A histidine sits beside a run of leucines on one helix of the target, the Tetracyclin repressor-like C-terminal domain-containing protein from Acidimicrobiales. Around it, greasy helical surface is bordered by charged side chains and loops. The binder is a 79-residue minibinder with three helices and a short hydrophobic tail. Every structure and binding effect described here is computed, and none has been measured.

Target sequence: MDNVLNGANESIGRLPATKVLSTLGDHLLDDLDGGHGLFLEAVVAARRDPELAARLRERVADEGRRLGKIVDEGTSDGLLDPDLDQQAVVRLAHAIGFGMLLTRSMGLDLPDPDHWHVVISRVLDGLALPPASMPDTTPSGEQR

Starting binder: MPKDSKESESERLFRKVEESFEKRAQRFLNSPKFKKLEEDIKEYFKKKSPNSSDSGEPSKDALSEAIKKLEAQFAAFFI

Modelled complex:
Amino acid sequence: MDNVLNGANESIGRLPATKVLSTLGDHLLDDLDGGHGLFLEAVVAARRDPELAARLRERVADEGRRLGKIVDEGTSDGLLDPDLDQQAVVRLAHAIGFGMLLTRSMGLDLPDPDHWHVVISRVLDGLALPPASMPDTTPSGEQR
Amino acid sequence: MPKDSKESESERLFRKVEESFEKRAQRFLNSPKFKKLEEDIKEYFKKKSPNSSDSGEPSKDALSEAIKKLEAQFAAFFI
Repeated sequence: MDNVLNGANESIGRLPATKVLSTLGDHLLDDLDGGHGLFLEAVVAARRDPELAARLRERVADEGRRLGKIVDEGTSDGLLDPDLDQQAVVRLAHAIGFGMLLTRSMGLDLPDPDHWHVVISRVLDGLALPPASMPDTTPSGEQR
Repeated sequence: MPKDSKESESERLFRKVEESFEKRAQRFLNSPKFKKLEEDIKEYFKKKSPNSSDSGEPSKDALSEAIKKLEAQFAAFFI
């Protein structure tokens, strides 16, 4: 059943994009029982195995399509800036997530979860365009 | 059983990576944290759909689809 959420009712059937993205961001700190090291090994192995590389790319692309739908719902709801390119937002999410996997594999300390949540929230606030772009307030007519 | 000719060591490693992410996702989906997120989303949809009778099938269907999307997103989380 393809009940497309466009135009029907902005709240029905749509996920609150910023809440979901925030929770996904918090979830990056959860324990993988060593899975981040396994992921790094898989990425390294993929450099010599084109089929593995394609599987990794396809797996990440599939998640990216799912995230992209959430982002699209967020821009349609006015929760996210509609001028932002959805693919760029998804790529930022992937960069953050893979960066966390890499730093954990290197043994770097995890950030405090509450402070991490605040930082992720600030990033999402930056993607949710408030009317913060200031118009040019230069007085006109004062040019000689 | 003879060696499975389909698997390479690299593909087996990939499956173990996927299993690790899936186990993390399943722990979250079964946690009080997910229950709270689910409740917050349900309240979000109720506030956005003031049609009084919650027996309204369209609202229930839309919420059910939203929860399925949420579960699928966290189950497939691969970052």

All mutations are in the binder. Each mutant is built on and compared with the baseline, the best design up to that point.

With Glu18→Lys, Arg24→Ala and Phe77→Met together, the binder is predicted to bind far worse. No reliable complex emerges. In the baseline, Glu18 on helix 1 forms a salt bridge with the target's Arg59, Arg24 lies against its His27, Asp30 and Leu32, and Phe77 in the tail covers its Leu24, His27 and Leu28. Lysine could repel Arg59, and the other mutations remove bulk, but their effects cannot be separated.

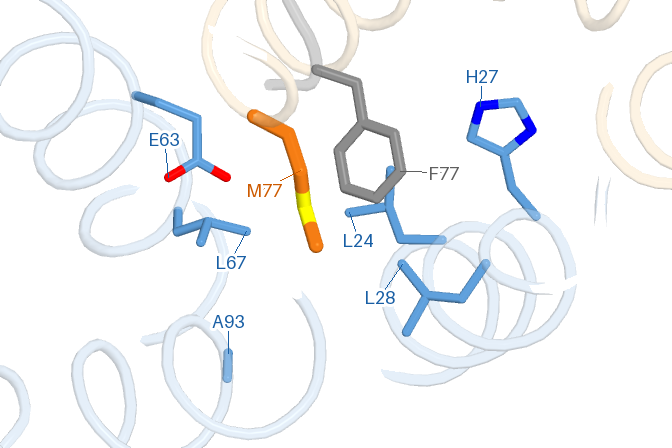
Phe77→Met near the target's Leu24, His27 and Leu28, with the old side chain gray, the new one orange and target residues blue. Each close-up shows one of several predicted models, with close polar atoms joined by dashes; the text goes by what most predictions agree on, which may be fewer bonds.

Ala72→Arg, on helix 3, leaves predicted binding about the same, and the baseline stays. Alanine and arginine both merely graze the target's Arg66, so the added length and charge seem to find no partner. The binder's Ala62 loses touch with the target's Ile12 at no evident cost.

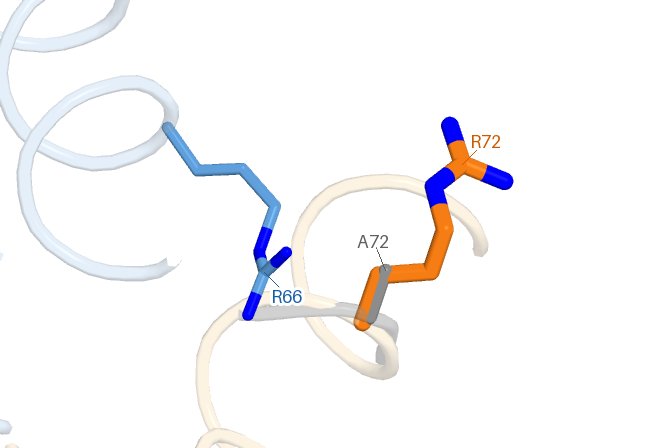
Ala72→Arg and the target's Arg66.

The Phe21→Arg mutant underperforms in silico. On helix 1, the phenylalanine rests against the target's Leu32 and Leu101. Arginine instead lies against the target's Arg59, and the binder shifts in the site. Trading a hydrophobic fit for two neighbouring positive charges probably explains the loss.

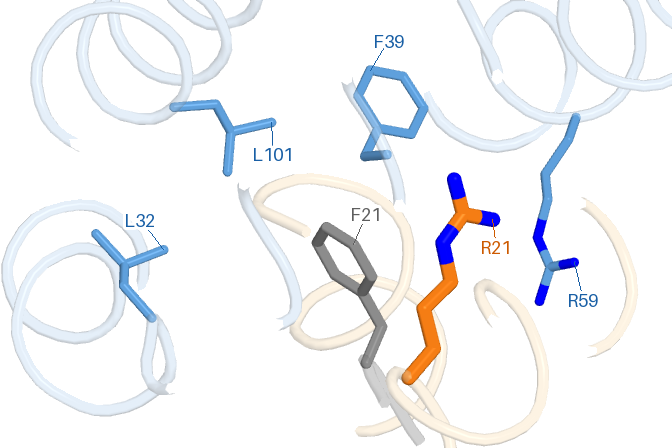
Phe21→Arg with the target's Leu32, Phe39, Arg59 and Leu101.

After Glu65→Asp, the modelled interface deteriorates. Neither acid holds a lasting contact with the target from this spot on helix 3, and the small changes elsewhere offer no clear explanation. Aspartate is generally less suited to helices than glutamate, so the cost may lie within the binder.

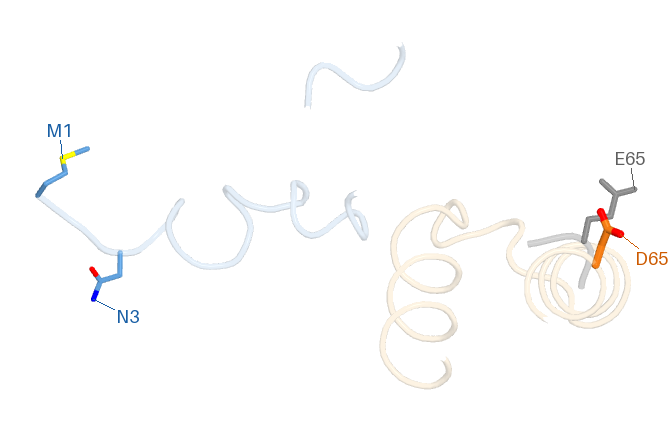
Glu65→Asp with the target's Met1 and Asn3.

Arg24→Glu, Ala66→Val and Lys69→Arg give a mutant that is predicted to bind worse. Glu24 still meets the target's His27 and Leu32 but brings a negative charge close to its Asp30. On helix 3, position 66 moves from the target's Gly13 to its Ile12, while Arg69 keeps the lysine's bonds to the target's Gly13 backbone and Glu73. The binder's Phe21 also loses both leucine partners. Repulsion at position 24 is a plausible, untested contributor.

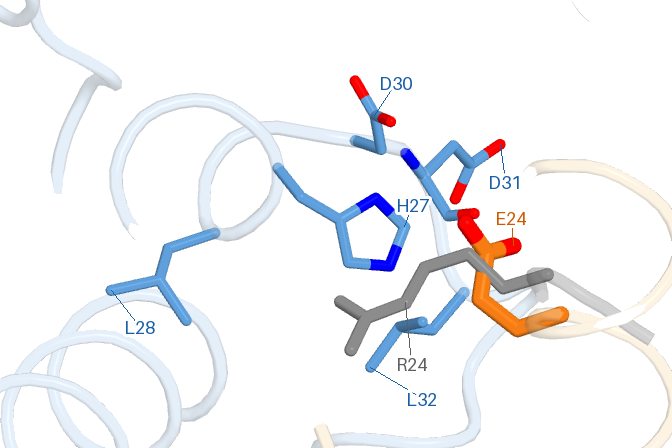
Arg24→Glu with the target's His27, Asp30 and Leu32.

Leu37→Ala makes the modelled interface deteriorate sharply. From helix 2, leucine reaches the target's Lys19 and Thr23, whereas alanine has no steady partner. The binder's Ile41 also comes away from the target's Pro16, and its Lys69 loses the salt bridge to the target's Glu73. The leucine's bulk appears to help seat this whole side of the binder.

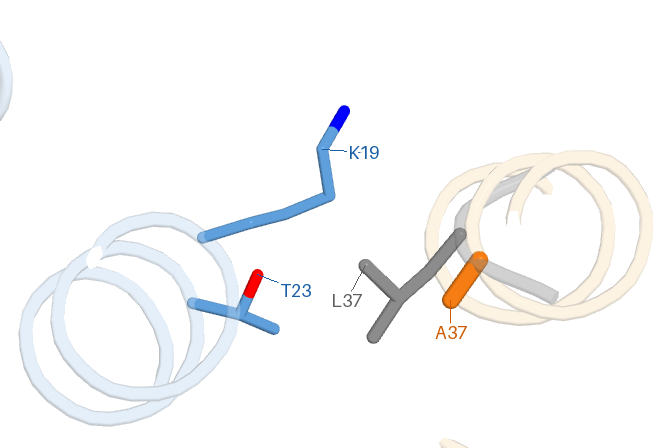
Leu37→Ala with the target's Lys19 and Thr23.

A mutant carrying Glu11→Asp, Phe28→Tyr and Phe77→Trp underperforms badly in silico. Its placement on the target is too uncertain to show new contacts. Position 11 stays acidic, having been near the target's Glu51 on helix 1. The binder's Phe28 and Phe77 both touch the target's His27 in the baseline, so enlarging both might crowd that area.

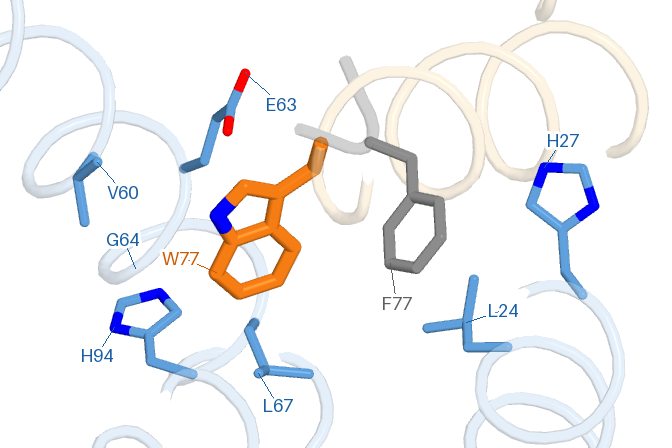
Phe77→Trp among the target's Leu24, His27, Glu63 and Leu67.

Combining Glu11→Phe, Arg24→Gln and Phe74→Met makes the modelled interface deteriorate. Phe11 replaces an acid near the target's Glu51 with a ring against its Arg55. Gln24 hydrogen-bonds to the target's Leu32 backbone but gives up His27 and Asp30. On helix 3, Met74 keeps only the target's Leu24, where phenylalanine also covered Thr23 and His27. The binder shifts and its Phe21 loses its partners, so lost packing may outweigh the additions.

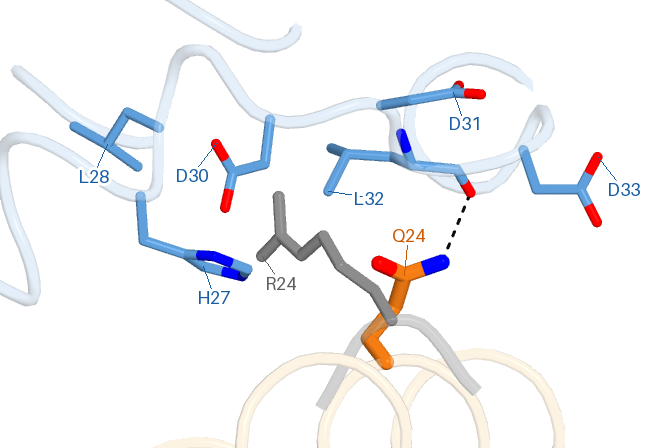
Arg24→Gln with the target's His27, Asp30 and Leu32.

With Phe14→Asn alone, the binder is predicted to bind far worse. The complex can no longer be modelled with confidence. In the baseline, this helix 1 ring nestles against the target's Leu52, Arg55 and Leu56. A small polar amide is a poor match for leucines and the hydrocarbon stem of an arginine, which suggests that Phe14 is an anchor.

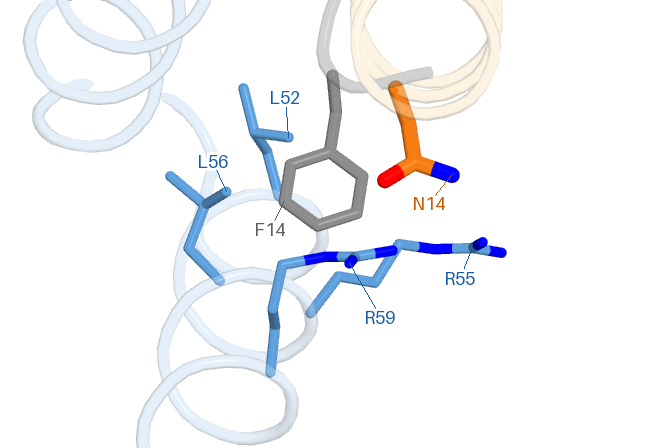
Phe14→Asn with the target's Leu52, Arg55, Leu56 and Arg59.

The Tyr44→Phe, Phe45→Ile and Phe77→Ile mutant underperforms in silico. On helix 2, position 44 leaves the target's Pro16, and position 45 goes from covering its Ile12, Gly13 and Arg14 to brushing Ser11. Ile77 keeps the target's Leu24 and finds Leu67, but drops His27 and Leu28. The binder's Phe21 again loses its leucines. With packing thinned in several places, no single mutation can be blamed.

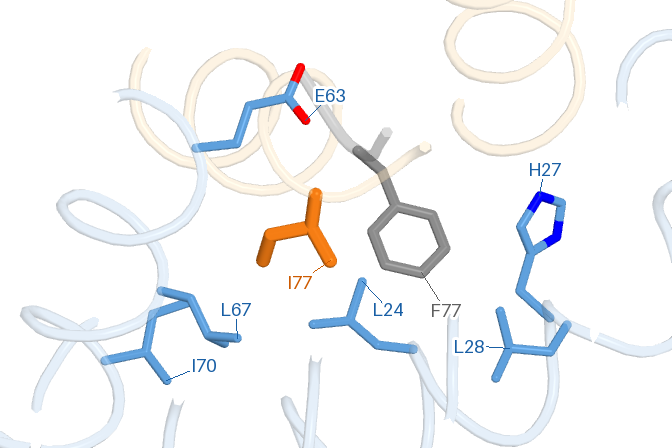
Phe77→Ile with the target's Leu24, His27, Leu28 and Leu67.

With Ile41→Val, the modelled interface improves, and this mutant becomes the baseline. Isoleucine on helix 2 touches the target's Pro16, while valine touches both Leu15 and Pro16. The binder's Tyr44 and Lys69 now reach the target's Leu15 too. Removing one methyl group apparently lets this target loop settle closer while the contact stays hydrophobic.

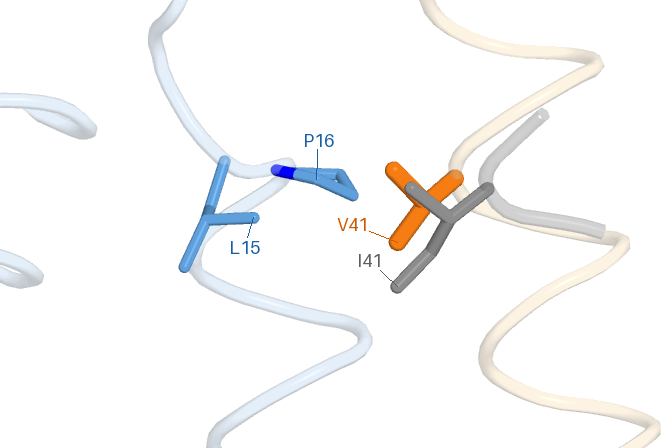
Ile41→Val with the target's Leu15 and Pro16.

Ser10→Thr, Phe45→Ile and Gln73→Phe together outperform the baseline in silico, and all are carried forward. On helix 1, Thr10 preserves the serine's hydrogen bond to the target's Asp49 and its contact with Leu52. Ile45 keeps the target's Gly13 but not Arg14. On helix 3, Gln73 touches the target's Leu67 and Ile70, and phenylalanine extends this to Val20, Leu24 and Arg66. A ring suits that largely greasy patch and is the likeliest source of the gain, though it is not tested alone.

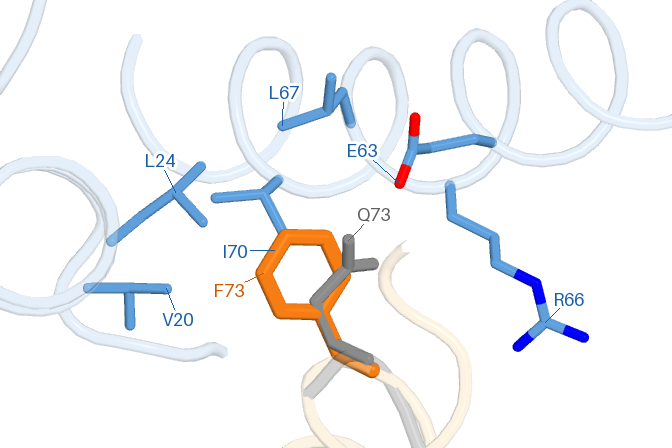
Gln73→Phe among the target's Val20, Leu24, Arg66, Leu67 and Ile70.

Leu13→Val, Arg24→His and Tyr44→Lys yield a mutant predicted to bind much worse. No dependable binding position is found. In the baseline, Leu13 on helix 1 meets the target's Glu41 and Ala42, and Arg24 spans its His27, Asp30 and Leu32. Tyr44 now lies along the target's Arg14, Leu15, Pro16 and Leu79 and hydrogen-bonds to its Asp77. Shortening the first two side chains or removing that ring could each do harm.

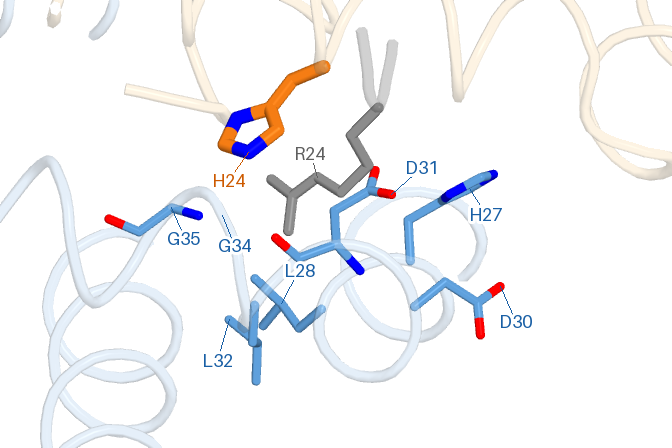
Arg24→His with the target's His27, Asp30 and Leu32.

With Val17→Leu, Ala62→Ile and Lys69→Arg, the binder is predicted to bind better, and all three join the baseline. Leu17 on helix 1 brings more hydrophobic bulk to the same target residues, Leu38 and Phe39. Position 62 on helix 3 moves from the target's Ile12 to its Asn9. Arg69 keeps the lysine's contacts with the target's Gly13, Leu15 and Glu73, though it nears the target's own Lys69. The binder's Lys48 gains hydrogen bonds to the target's backbone at Ser11 and Ile12. Lys69→Arg also appeared in a losing mutant, so its own contribution is unclear.

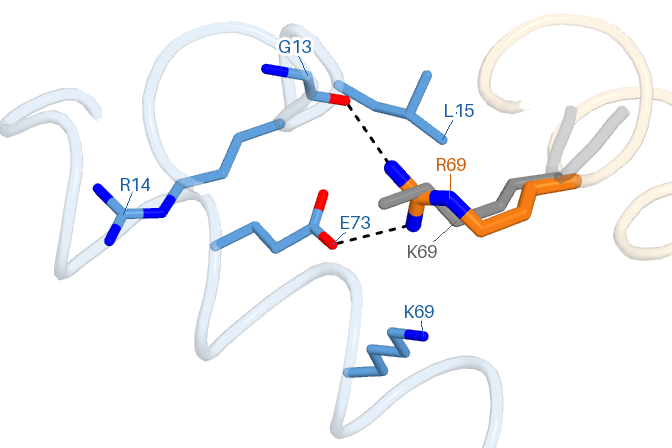
Lys69→Arg with the target's Gly13, Leu15, Lys69 and Glu73.

Under Arg24→Met, Tyr44→Asp and Pro58→Glu, the modelled interface deteriorates severely. The prediction settles on no trustworthy arrangement. Methionine removes the positive charge beside the target's Asp30, and aspartate puts an acid where tyrosine bonded to the target's Asp77. Pro58 on helix 3 has no steady target partner in the baseline, though replacing it could alter the binder's shape. Any of these may contribute.

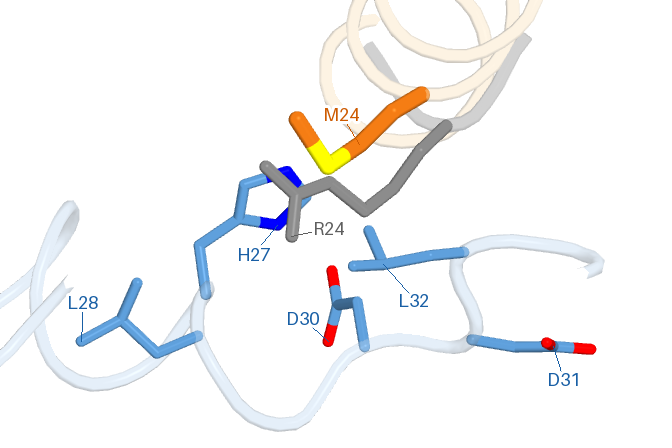
Arg24→Met with the target's His27, Asp30 and Leu32.

The Lys16→Leu, Phe78→His and Ile79→Pro mutant underperforms by a wide margin in silico. On helix 1, Leu16 sits against the target's Leu38, which lysine only skimmed. In the tail, His78 keeps a backbone hydrogen bond to the target's Glu63 but loses the ring's contact with Arg59. Ile79 fits against the target's Leu28, Gly97 and Phe98, whereas proline only brushes Phe39, Val60 and Glu63. The binder's Phe21 loses its leucines as well. Dislodging the tail seems the likeliest cause.

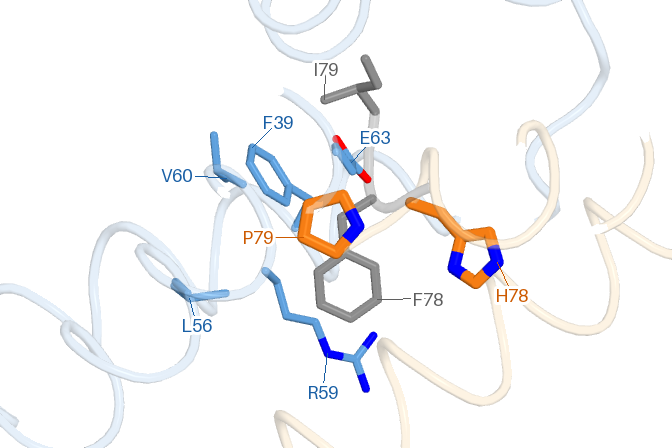
Ile79→Pro and Phe78→His, with the old binder laid onto the new pose, near the target's Phe39, Arg59, Val60 and Glu63.

The best design overall carries Ser10→Thr, Val17→Leu, Ile41→Val, Phe45→Ile, Ala62→Ile, Lys69→Arg and Gln73→Phe. It is predicted to bind far better than the starting binder, with a confidently modelled interface.

Final binder: MPKDSKESETERLFRKLEESFEKRAQRFLNSPKFKKLEEDVKEYIKKKSPNSSDSGEPSKDILSEAIKRLEAFFAAFFI

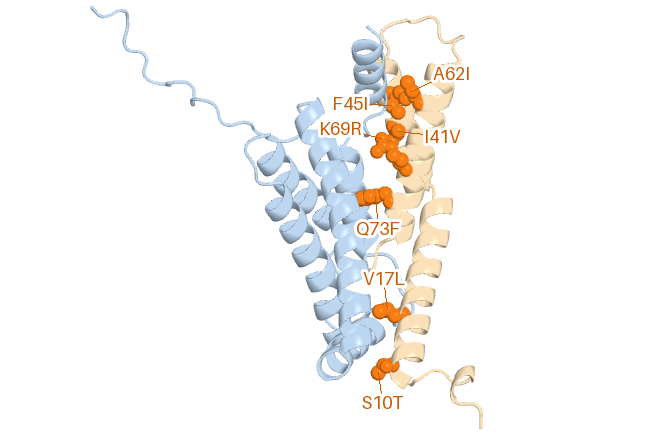
The whole final complex, with the target pale blue, the binder pale orange and side chains that differ from the start as orange spheres.

For this target, the predictions favor hydrophobic side chains of the right size along all three binder helices. The clearest evidence comes from single mutations: large nonpolar residues at binder positions 14, 21 and 37, and the smaller valine at 41, against the target's Leu15 and Pro16. Combined mutations suggest leucine at 17, phenylalanine at 73 and 74, and a tail that keeps Phe77, Phe78 and Ile79.

Around that packing, the favored design pairs binder Glu18 with target Arg59, binder Tyr44 and Lys48 with target Asp77, and a positive residue at binder position 69 with target Glu73. Arg24 is best kept, since every mutant replacing it fares worse, although always with other mutations present. The predictions argue against polar or charged replacements for the binder's Phe14 and Phe21, against trimming its Leu37, and, less directly, against placing like charges beside the target's Arg59 or Asp30. Positions with little target contact also need care: the binder tolerates arginine at 72, but aspartate at 65 weakens predicted binding.